The starting design was an antibody Fv that sat against a helical face of the monooxygenase ycnE from Bacteroidota. None of the binders described here was made or assayed, so structures and outcomes alike are predictions.

The target sequence: MKVYLTAILKAVPAHREEVLALLLEMVEASRKEEVCIQYDLHQVNSDENQFIFYEIWEDQAGLDAHNQQPYIVAFGKVAGEKLQETPQIIAMNKIA

The starting design: VH: QVQLQESGPGLVKPSQTLSLTCSFSGFSGSISVMIVGWIRQPSGKGLEWLAHISLMGKTYYNPSLKSRLTISKDTSKNQVSLKITSVTAADTAVYFCARVSLLLHSFHSWGQGTLVTVSS VL: DIQMTQSTSSLSASVGDRVTITCRASQSIEGSLNWYQQKPGKAVKLLIYWASYLQSGVPSRFSGSGSGTDYTLTISSLQQEDFATYFCQQGGSPSATFGQGTKLEIK

Here is the predicted structure of the unmutated complex.
Amino acid sequence: MKVYLTAILKAVPAHREEVLALLLEMVEASRKEEVCIQYDLHQVNSDENQFIFYEIWEDQAGLDAHNQQPYIVAFGKVAGEKLQETPQIIAMNKIA
Amino acid sequence: QVQLQESGPGLVKPSQTLSLTCSFSGFSGSISVMIVGWIRQPSGKGLEWLAHISLMGKTYYNPSLKSRLTISKDTSKNQVSLKITSVTAADTAVYFCARVSLLLHSFHSWGQGTLVTVSS
Amino acid sequence: DIQMTQSTSSLSASVGDRVTITCRASQSIEGSLNWYQQKPGKAVKLLIYWASYLQSGVPSRFSGSGSGTDYTLTISSLQQEDFATYFCQQGGSPSATFGQGTKLEIK
């Protein structure tokens, strides 16, 4: 069963450009995972420090495998310094 | 896949400035989203990281060479350049450009390298 | 600077052998260790990143291990195309440094 989620990240302003670089690297790597159906990065128009991923995964096991990838773990190690808060992860059901 | 290609002068006289260019192909976007660095290898010796430049133009240099190095990015030409001032015979090497992973601290895509000889 | 030492500069082996190449960091790099293959006239190739993760397209006979200061690259069954020089590189500091290389020669 496919997994749909939105991830919201709020960069510390002084680190915004570095955070964007790390997120773009994650996009390139994530899209190479066979379990990744969609992995899109957006910047919020009204707050340039906010970034939003829209993600679709083949199943929960696929998402769990993604979360164990070295580049995801590496990002987690710097997230506390470079993000204003813990990323918000919103799991969703597709209605239409 | 993005492919990198170095170009340089081949031969440079001592005390002059060595200029190198890294060009990109197989890529339909801008290098503005890439982090690119330079590594060199003197003949029969190991690899030495020189510099890299981030998305927004922040530069990072090998501390032992920092005073002589300048790395820059030209997004309109999709090129990254390295200059080394006041060259000596010790700067004779094969020069590589490579893409850098900030997350994994690795150099994952390399050019073929270009030989630069510093000689009178 | 974190210094990387590859104690063996040259190693000879036969096709089919299990080969181990070692790399030591002057201080702990907590697994931030990459391995590269260099063949004459070709682009340098990333093999292993973060000590043990295999880069896409690299044969499964290559593996990496280690922690702290001591790391190894293993080729489980040496093939003729594996003749090359192998470098380790630390990513534990902003200034990347490489080992001096180990040349693998096929008998």
């Amino acid at each position: 069963m496919k997994v749909y989620l939105t991830a919201i990240l709020k960069a510390v302003p002084a680190h915004r450009e570095e955070v964007l670089a790390l997120l773009l690297e994650m996009v390139e790597a994530s899209r190479k995972e066979e379990v990744c159906i969609q992995y899109d990065l957006h910047q919020v128009n009204s707050d340039e420090n906010q970034f939003i991923f829209y993600e679709i995964w083949e199943d929960q096991a696929g998402l769990d495998a993604h979360n164990q990838q070295p580049y995801i773990v590496a990002f987690g190690k710097v997230a506390g310094e470079k993000l204003q808060e813990t990323p918000q992860i919103i799991a969703m059901n597709k209605i239409a | 896949q993005v492919q990198l290609q170095e170009s340089g002068p081949g031969l440079v006289k001592p005390s002059q400035t060595l200029s190198l260019t890294c060009s990109f192909s197989g890529f339909s976007g801008s290098i503005s989203v890439m982090i690119v660095g330079w590594i060199r290898q003197p003949s029969g010796k190991g690899l030495e990281w020189l510099a890299h430049i981030s998305l927004m133009g922040k530069t990072y240099y090998n501390p032992s060479l920092k005073s002589r190095l300048t790395i820059s990015k030209d997004t309109s030409k999709n090129q990254v350049s390295l200059k080394i001032t006041s060259v000596t015979a010790a700067d004779t090497a094969v020069y590589f450009c490579a893409r850098v992973s900030l997350l994994l601290h690795s150099f994952h895509s390399w050019g073929q390298g270009t030989l630069v000889t510093v000689s009178s | 600077d974190i210094q990387m030492t590859q104690s063996t500069s040259s190693l000879s082996a036969s096709v089919g052998d299990r080969v181990t190449i070692t790399c030591r960091a002057s201080q702990s790099i907590e697994g931030s260790l990459n391995w590269y293959q260099q063949k004459p006239g070709k682009a340098v190739k990333l093999l292993i990143y973060w000590a043990s993760y295999l880069q896409s397209g690299v044969p499964s006979r290559f593996s990496g291990s280690g922690s702290g200061t001591d790391y190894t690259l293993t080729i489980s069954s040496l093939q003729q195309e594996d003749f090359a020089t192998y470098f380790c590189q630390q990513g534990g500091s902003p200034s990347a440094t490489f080992g001096q290389g180990t040349k693998l020669e096929i008998k």

HC and LC mark the antibody's heavy and light chains, each numbered sequentially. At the centre, in CDR-H3, HC Leu103 nestled among target Leu22, Glu25, Tyr71, Ala74 and Phe75. Target Glu25 took hydrogen bonds from HC Ser101 and the backbone of HC Leu102 and Leu103, while HC Arg99 formed a salt bridge with target Glu28. On one flank, HC Val33, Leu55 and Met56 covered target Glu17, Ala21 and Leu24. On the other, HC Leu104 and LC Tyr49 and Tyr53 gathered around target Pro70, and LC Trp50 met target Ala74. Each candidate was built on, and compared with, the best design so far, called the parent.

The first candidate, HC Leu104→His, was expected to hurt badly. The leucine had rested on target Pro70 and Tyr71, and with histidine the antibody could not be placed reliably. A polar ring may be a poor substitute for leucine against these largely nonpolar neighbours.

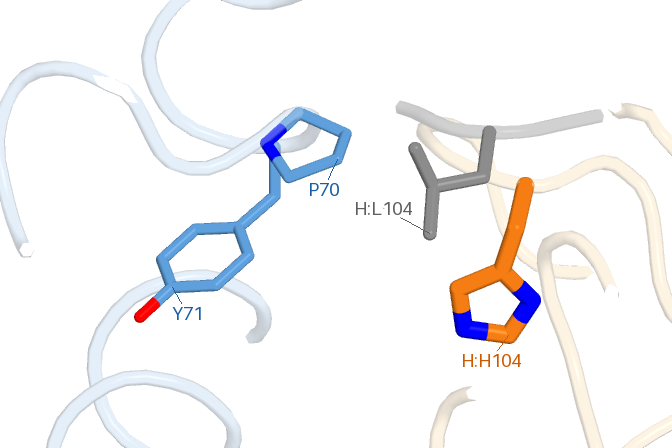
HC Leu104→His beside target Pro70 and Tyr71, with the old side chain in gray, the new one in orange and target residues in blue. These views use one predicted model apiece and draw its polar contacts as dashes; the text follows the consensus of the predictions, so the two can differ.

HC Leu102→Ile was inferior by the score. The leucine's backbone had hydrogen-bonded to target Glu25, and the mutant yielded no trustworthy complex. Isoleucine branches right next to the backbone, so it may have disturbed the loop shape needed for that bond.

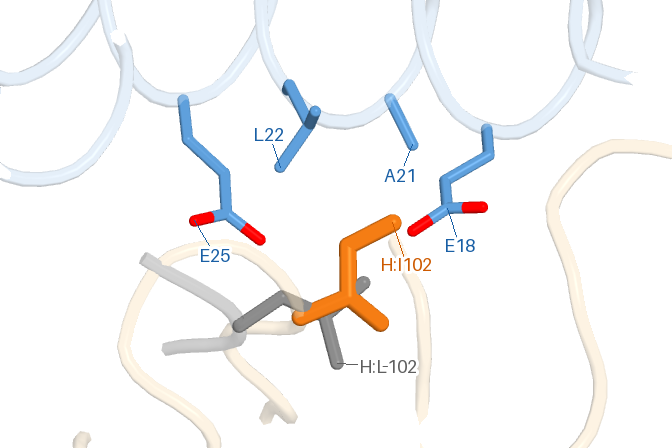
HC Leu102→Ile with target Glu18, Ala21, Leu22 and Glu25.

For HC His108→Ser, the predicted effect was positive, and this candidate became the parent. Neither residue at this CDR-H3 position kept contact with the target. Elsewhere, HC Leu55 gained a backbone hydrogen bond to target Glu17, and HC His105 and LC Trp50 reached target Val78. The benefit was presumably indirect, with the smaller side chain letting the loop settle differently.

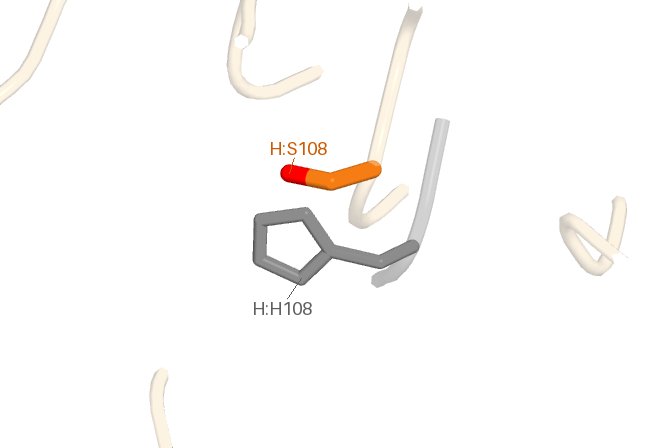
HC His108→Ser, with no target residue near enough to draw.

HC His105→Val/LC Trp50→Leu/LC Tyr53→Phe was expected to hurt. HC position 105 let go of target Val78. Where LC Trp50 had lain against target Lys77 and Val78, leucine met Pro70, which LC position 53 also continued to touch. The antibody shifted, losing hydrogen bonds to target Glu17, although LC Glu30 gained a backbone bond to target Lys77. Smaller side chains may have covered this edge less well, but no one mutation could be blamed.

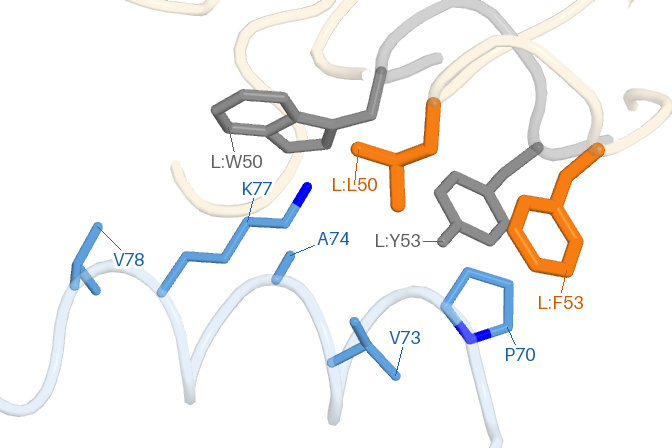
LC Trp50→Leu/Tyr53→Phe with target Pro70, Val73, Ala74, Lys77 and Val78.

HC Gly57→Tyr/Arg99→Leu/Ser101→Asn had a strongly negative predicted effect. In the parent, HC Gly57 only grazed target Glu17, whereas HC Arg99 paired with target Glu28 and HC Ser101 bonded to target Glu25. The mutant had no dependable placement. Replacing the partners of both glutamates was a plausible cause, though the bulk of the new tyrosine could also have mattered.

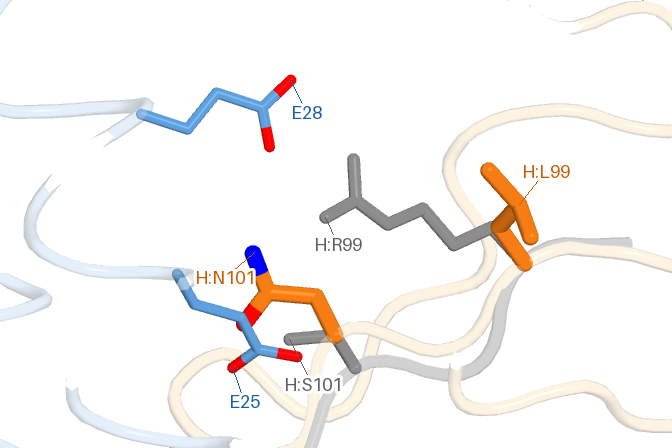
HC Arg99→Leu/Ser101→Asn with target Glu25 and Glu28.

In CDR-H1, HC Val33→Tyr came out inferior by the score. The larger ring kept valine's contact with target Leu24 and extended to Leu20. However, HC Ser54 lost its hydrogen bond to target Glu17, HC Leu103 left target Ala74, and LC Trp50 left target Val78. Accommodating the ring apparently cost this parent more than the added contact returned.

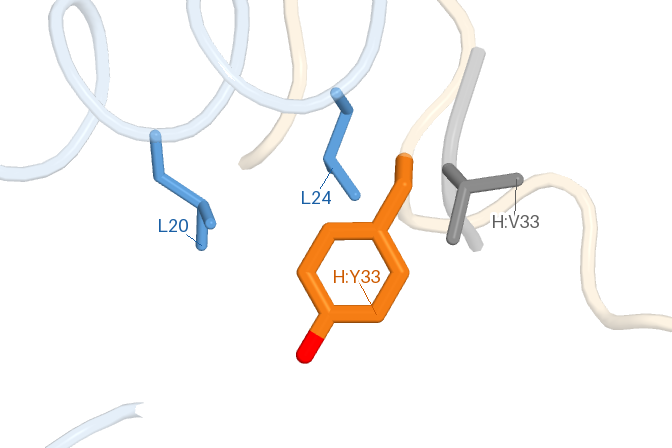
HC Val33→Tyr with target Leu20 and Leu24.

The predicted effect of HC Ser54→Asp/HC Met56→Glu/LC Glu30→Asp was negative. Both original HC residues, in CDR-H2, had hydrogen-bonded to target Glu17, the methionine through a backbone bond. Now HC Asp54 made no lasting contact, and HC Glu56 sat near the like charge of target Glu18. LC position 30 stayed clear of the target. The antibody shifted, and repulsion from this acidic patch was a likely contributor.

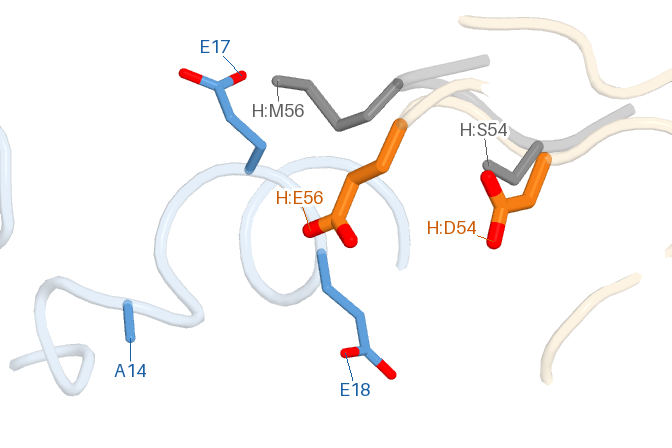
HC Ser54→Asp/Met56→Glu with target Ala14, Glu17 and Glu18, the parent overlaid on the new pose.

HC Gly29→Phe/HC Ile35→Arg/LC Ser32→Tyr was expected to help, and all three mutations were carried forward. HC Phe29 lay against target Leu24, where glycine had offered nothing. HC Arg35 gave up isoleucine's faint touch on target Ala21, and LC Tyr32 just brushed target Lys77. As the antibody repositioned, HC Val33 and Leu102 gained target Ala21 and HC Leu55 gained target Glu18, while CDR-H2 lost hydrogen bonds to target Glu17. Broader packing seemed to outweigh those bonds, though this candidate alone could not apportion the credit.

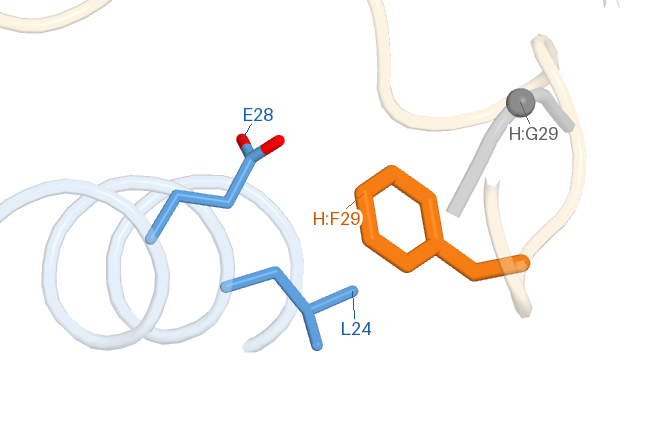
HC Gly29→Phe with target Leu24 and Glu28, the parent overlaid on the new pose.

By the score, HC Leu103→Val was far inferior to the new parent. Valine still touched target Leu22 and Tyr71, but lost Ala74 and Phe75, along with both the packing and the backbone bond at Glu25. It was probably too short to fill the pocket between the helices.

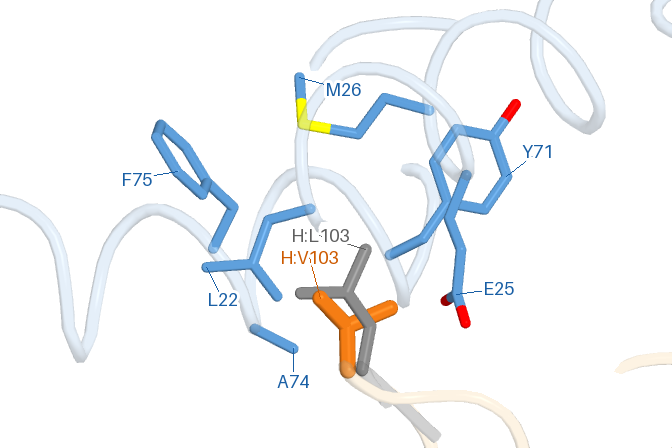
HC Leu103→Val among target Leu22, Glu25, Met26, Tyr71, Ala74 and Phe75.

The reversion HC Phe29→Gly was expected to hurt a great deal. The ring's contact with target Leu24 vanished, HC Val33 came off target Ala21 and Leu24, and HC Leu55 came off target Glu18. A new salt bridge from HC Arg35 to target Glu25 did not compensate. This singled out the phenylalanine as important to the parent, perhaps because it steadied the whole flank.

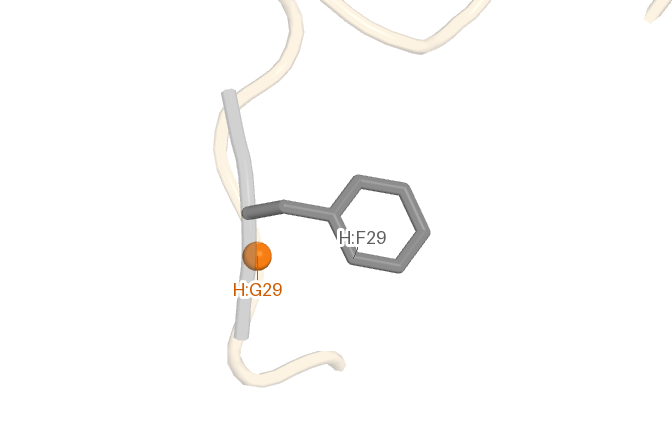
HC Phe29→Gly, the parent overlaid on the new pose, with no target residue near enough to draw.

With HC Val33→Glu, the predicted effect was negative. Valine had covered target Ala21 and Leu24, whereas glutamate found no stable partner. HC Phe29 also slipped off target Leu24, and HC Arg99 ended up near the like charge of target Lys32. A carboxylate presumably suited this nonpolar patch poorly, especially with target glutamates around it.

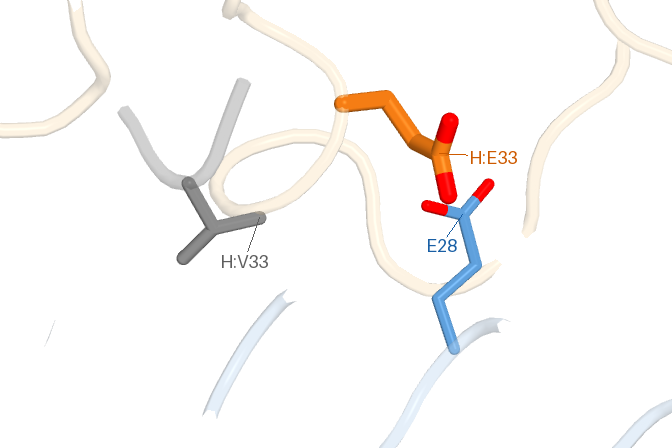
HC Val33→Glu with target Glu28, the parent overlaid on the new pose.

HC Leu102→Tyr proved far inferior by the score. The local contacts did not explain why, since tyrosine kept target Ala21, Leu22 and the backbone bond to Glu25. The losses lay elsewhere: HC Phe29, Val33 and Leu103 parted from target Leu24, Ala21 and Tyr71, respectively, while HC Leu55 picked up target Glu17. The bigger ring may have pushed its neighbours out of position.

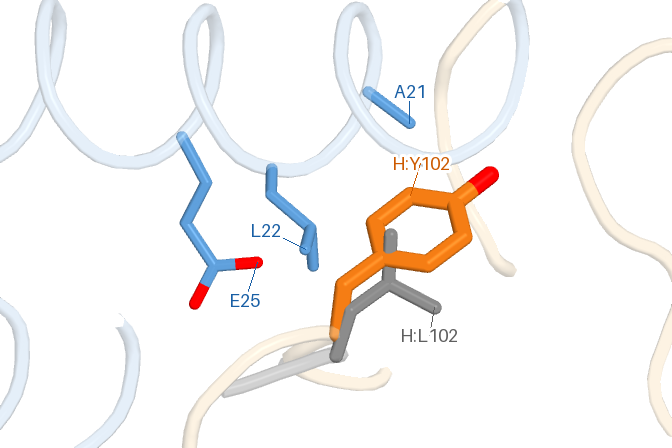
HC Leu102→Tyr with target Ala21, Leu22 and Glu25.

HC Leu103→Phe/LC Trp50→Leu/LC Ser56→Asp was expected to hurt severely. In the parent, HC Leu103 filled the central pocket, LC Trp50 lay over target Pro70 and Ala74, and LC Ser56 had no regular partner. No credible complex emerged, so the new contacts were unknown. Crowding the pocket and shrinking the aromatic cover beside it could each have contributed.

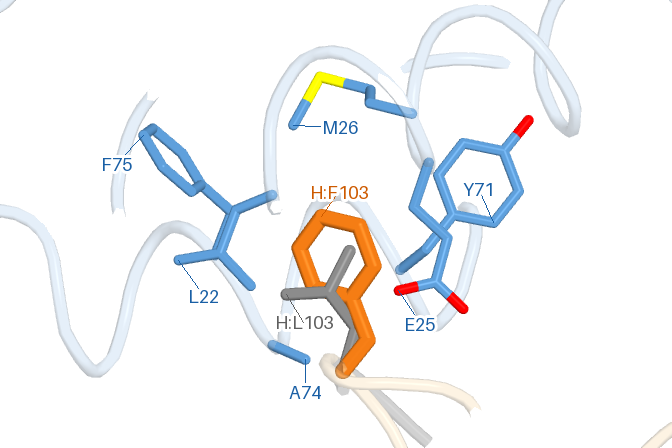
HC Leu103→Phe with target Leu22, Glu25, Met26, Tyr71, Ala74 and Phe75.

For LC Tyr32→Glu, in CDR-L1, the predicted effect was neutral, and the parent was retained. Tyrosine had only skimmed target Lys77, and glutamate formed no lasting salt bridge in its place. An opposite charge near a flexible lysine was apparently not enough to matter.

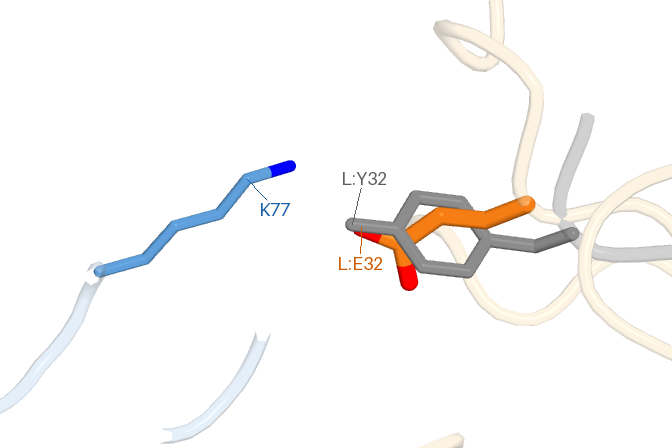
LC Tyr32→Glu with target Lys77.

LC Tyr53→Phe was about level with the parent by the score and was not kept. Either ring at this CDR-L2 position rested on target Pro70. Aromatic faces commonly pair well with proline, and the hydroxyl seemed to add little.

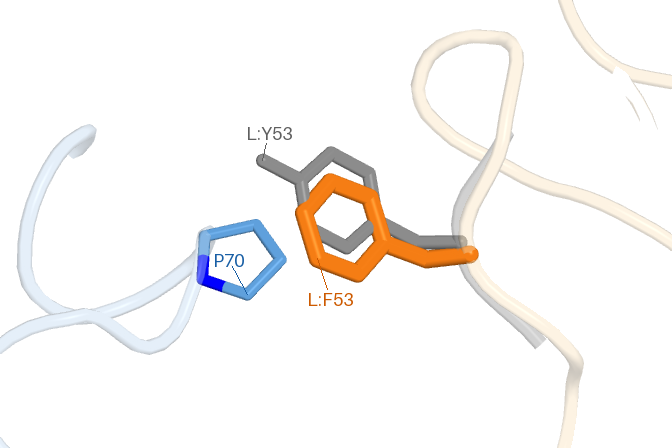
LC Tyr53→Phe with target Pro70.

HC Val33→Tyr, now made on the parent carrying HC Phe29, HC Arg35 and LC Tyr32, was expected to help and was adopted. Tyrosine preserved valine's contacts with target Ala21 and Leu24, added Leu20, and hydrogen-bonded to Glu17. On the earlier parent, the same mutation had lacked that bond and had cost contacts elsewhere. The intervening shift in pose had probably placed the ring where it could cover the nonpolar patch and also reach its acidic rim.

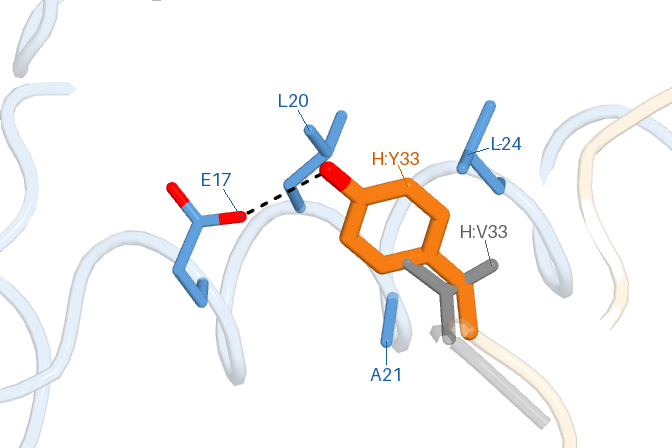
HC Val33→Tyr with target Glu17, Leu20, Ala21 and Leu24.

On its own, HC Leu103→Phe had a strongly negative predicted effect. The ring touched all of leucine's neighbours and target Met26 as well, but the backbone bond to target Glu25 disappeared. HC Leu104 also lost target Tyr71, and LC Trp50 lost target Ala74. An oversized side chain may have wedged the loop out of its seat, even while touching more of the pocket.

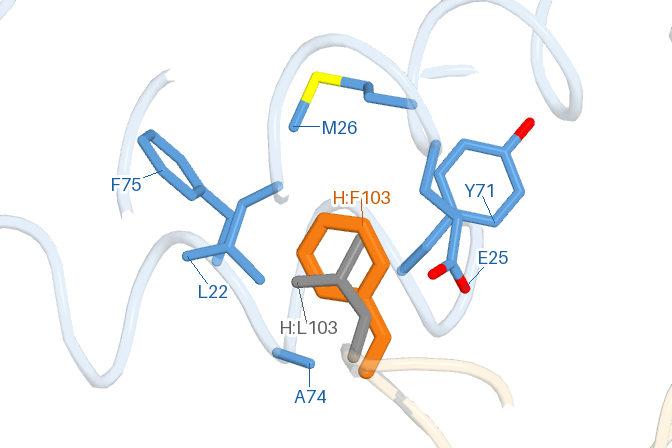
HC Leu103→Phe among target Leu22, Glu25, Met26, Tyr71, Ala74 and Phe75.

The best design overall carried HC Gly29→Phe/Val33→Tyr/Ile35→Arg/His108→Ser together with LC Ser32→Tyr. It was far superior to the start by the score, and its interface was modelled with confidence.

Its sequence: VH: QVQLQESGPGLVKPSQTLSLTCSFSGFSFSISYMRVGWIRQPSGKGLEWLAHISLMGKTYYNPSLKSRLTISKDTSKNQVSLKITSVTAADTAVYFCARVSLLLHSFSSWGQGTLVTVSS VL: DIQMTQSTSSLSASVGDRVTITCRASQSIEGYLNWYQQKPGKAVKLLIYWASYLQSGVPSRFSGSGSGTDYTLTISSLQQEDFATYFCQQGGSPSATFGQGTKLEIK

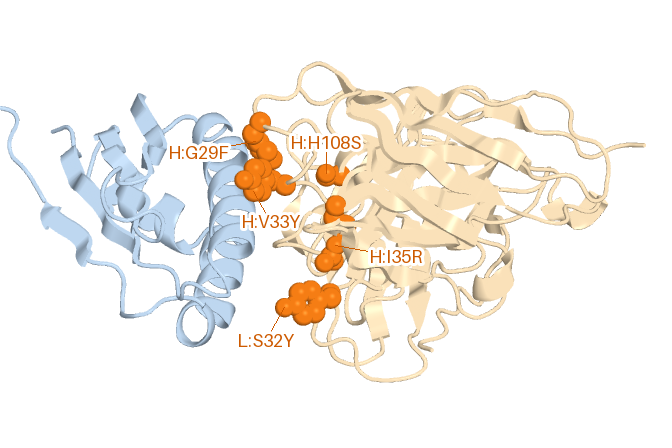
The whole final complex, with the target in pale blue, the antibody in pale orange and side chains that differ from the start as orange spheres.

What the predictions favored on this target was, above all, a closely fitted CDR-H3. HC position 103 suited leucine, with valine apparently too small for the pocket and phenylalanine too large. Leucine was also preferred at HC 102, against target Ala21 and Leu22, and at HC 104, against target Pro70 and Tyr71. Around this core, the favored designs kept HC Ser101 and the loop backbone bonded to target Glu25, and HC Arg99 paired with target Glu28.

On the flanks, the predictions favored aromatic rings over target Leu24: phenylalanine at HC 29 and, once the pose allowed it, tyrosine at HC 33. They preferred serine to histidine at HC 108, away from the interface. LC aromatics remained around target Pro70, with either tyrosine or phenylalanine serving at LC 53. The changes to avoid were reshaping the central leucines, removing the ring at HC 29, placing an acid at HC 33 and, less certainly, adding negative charge near target Glu17 and Glu18.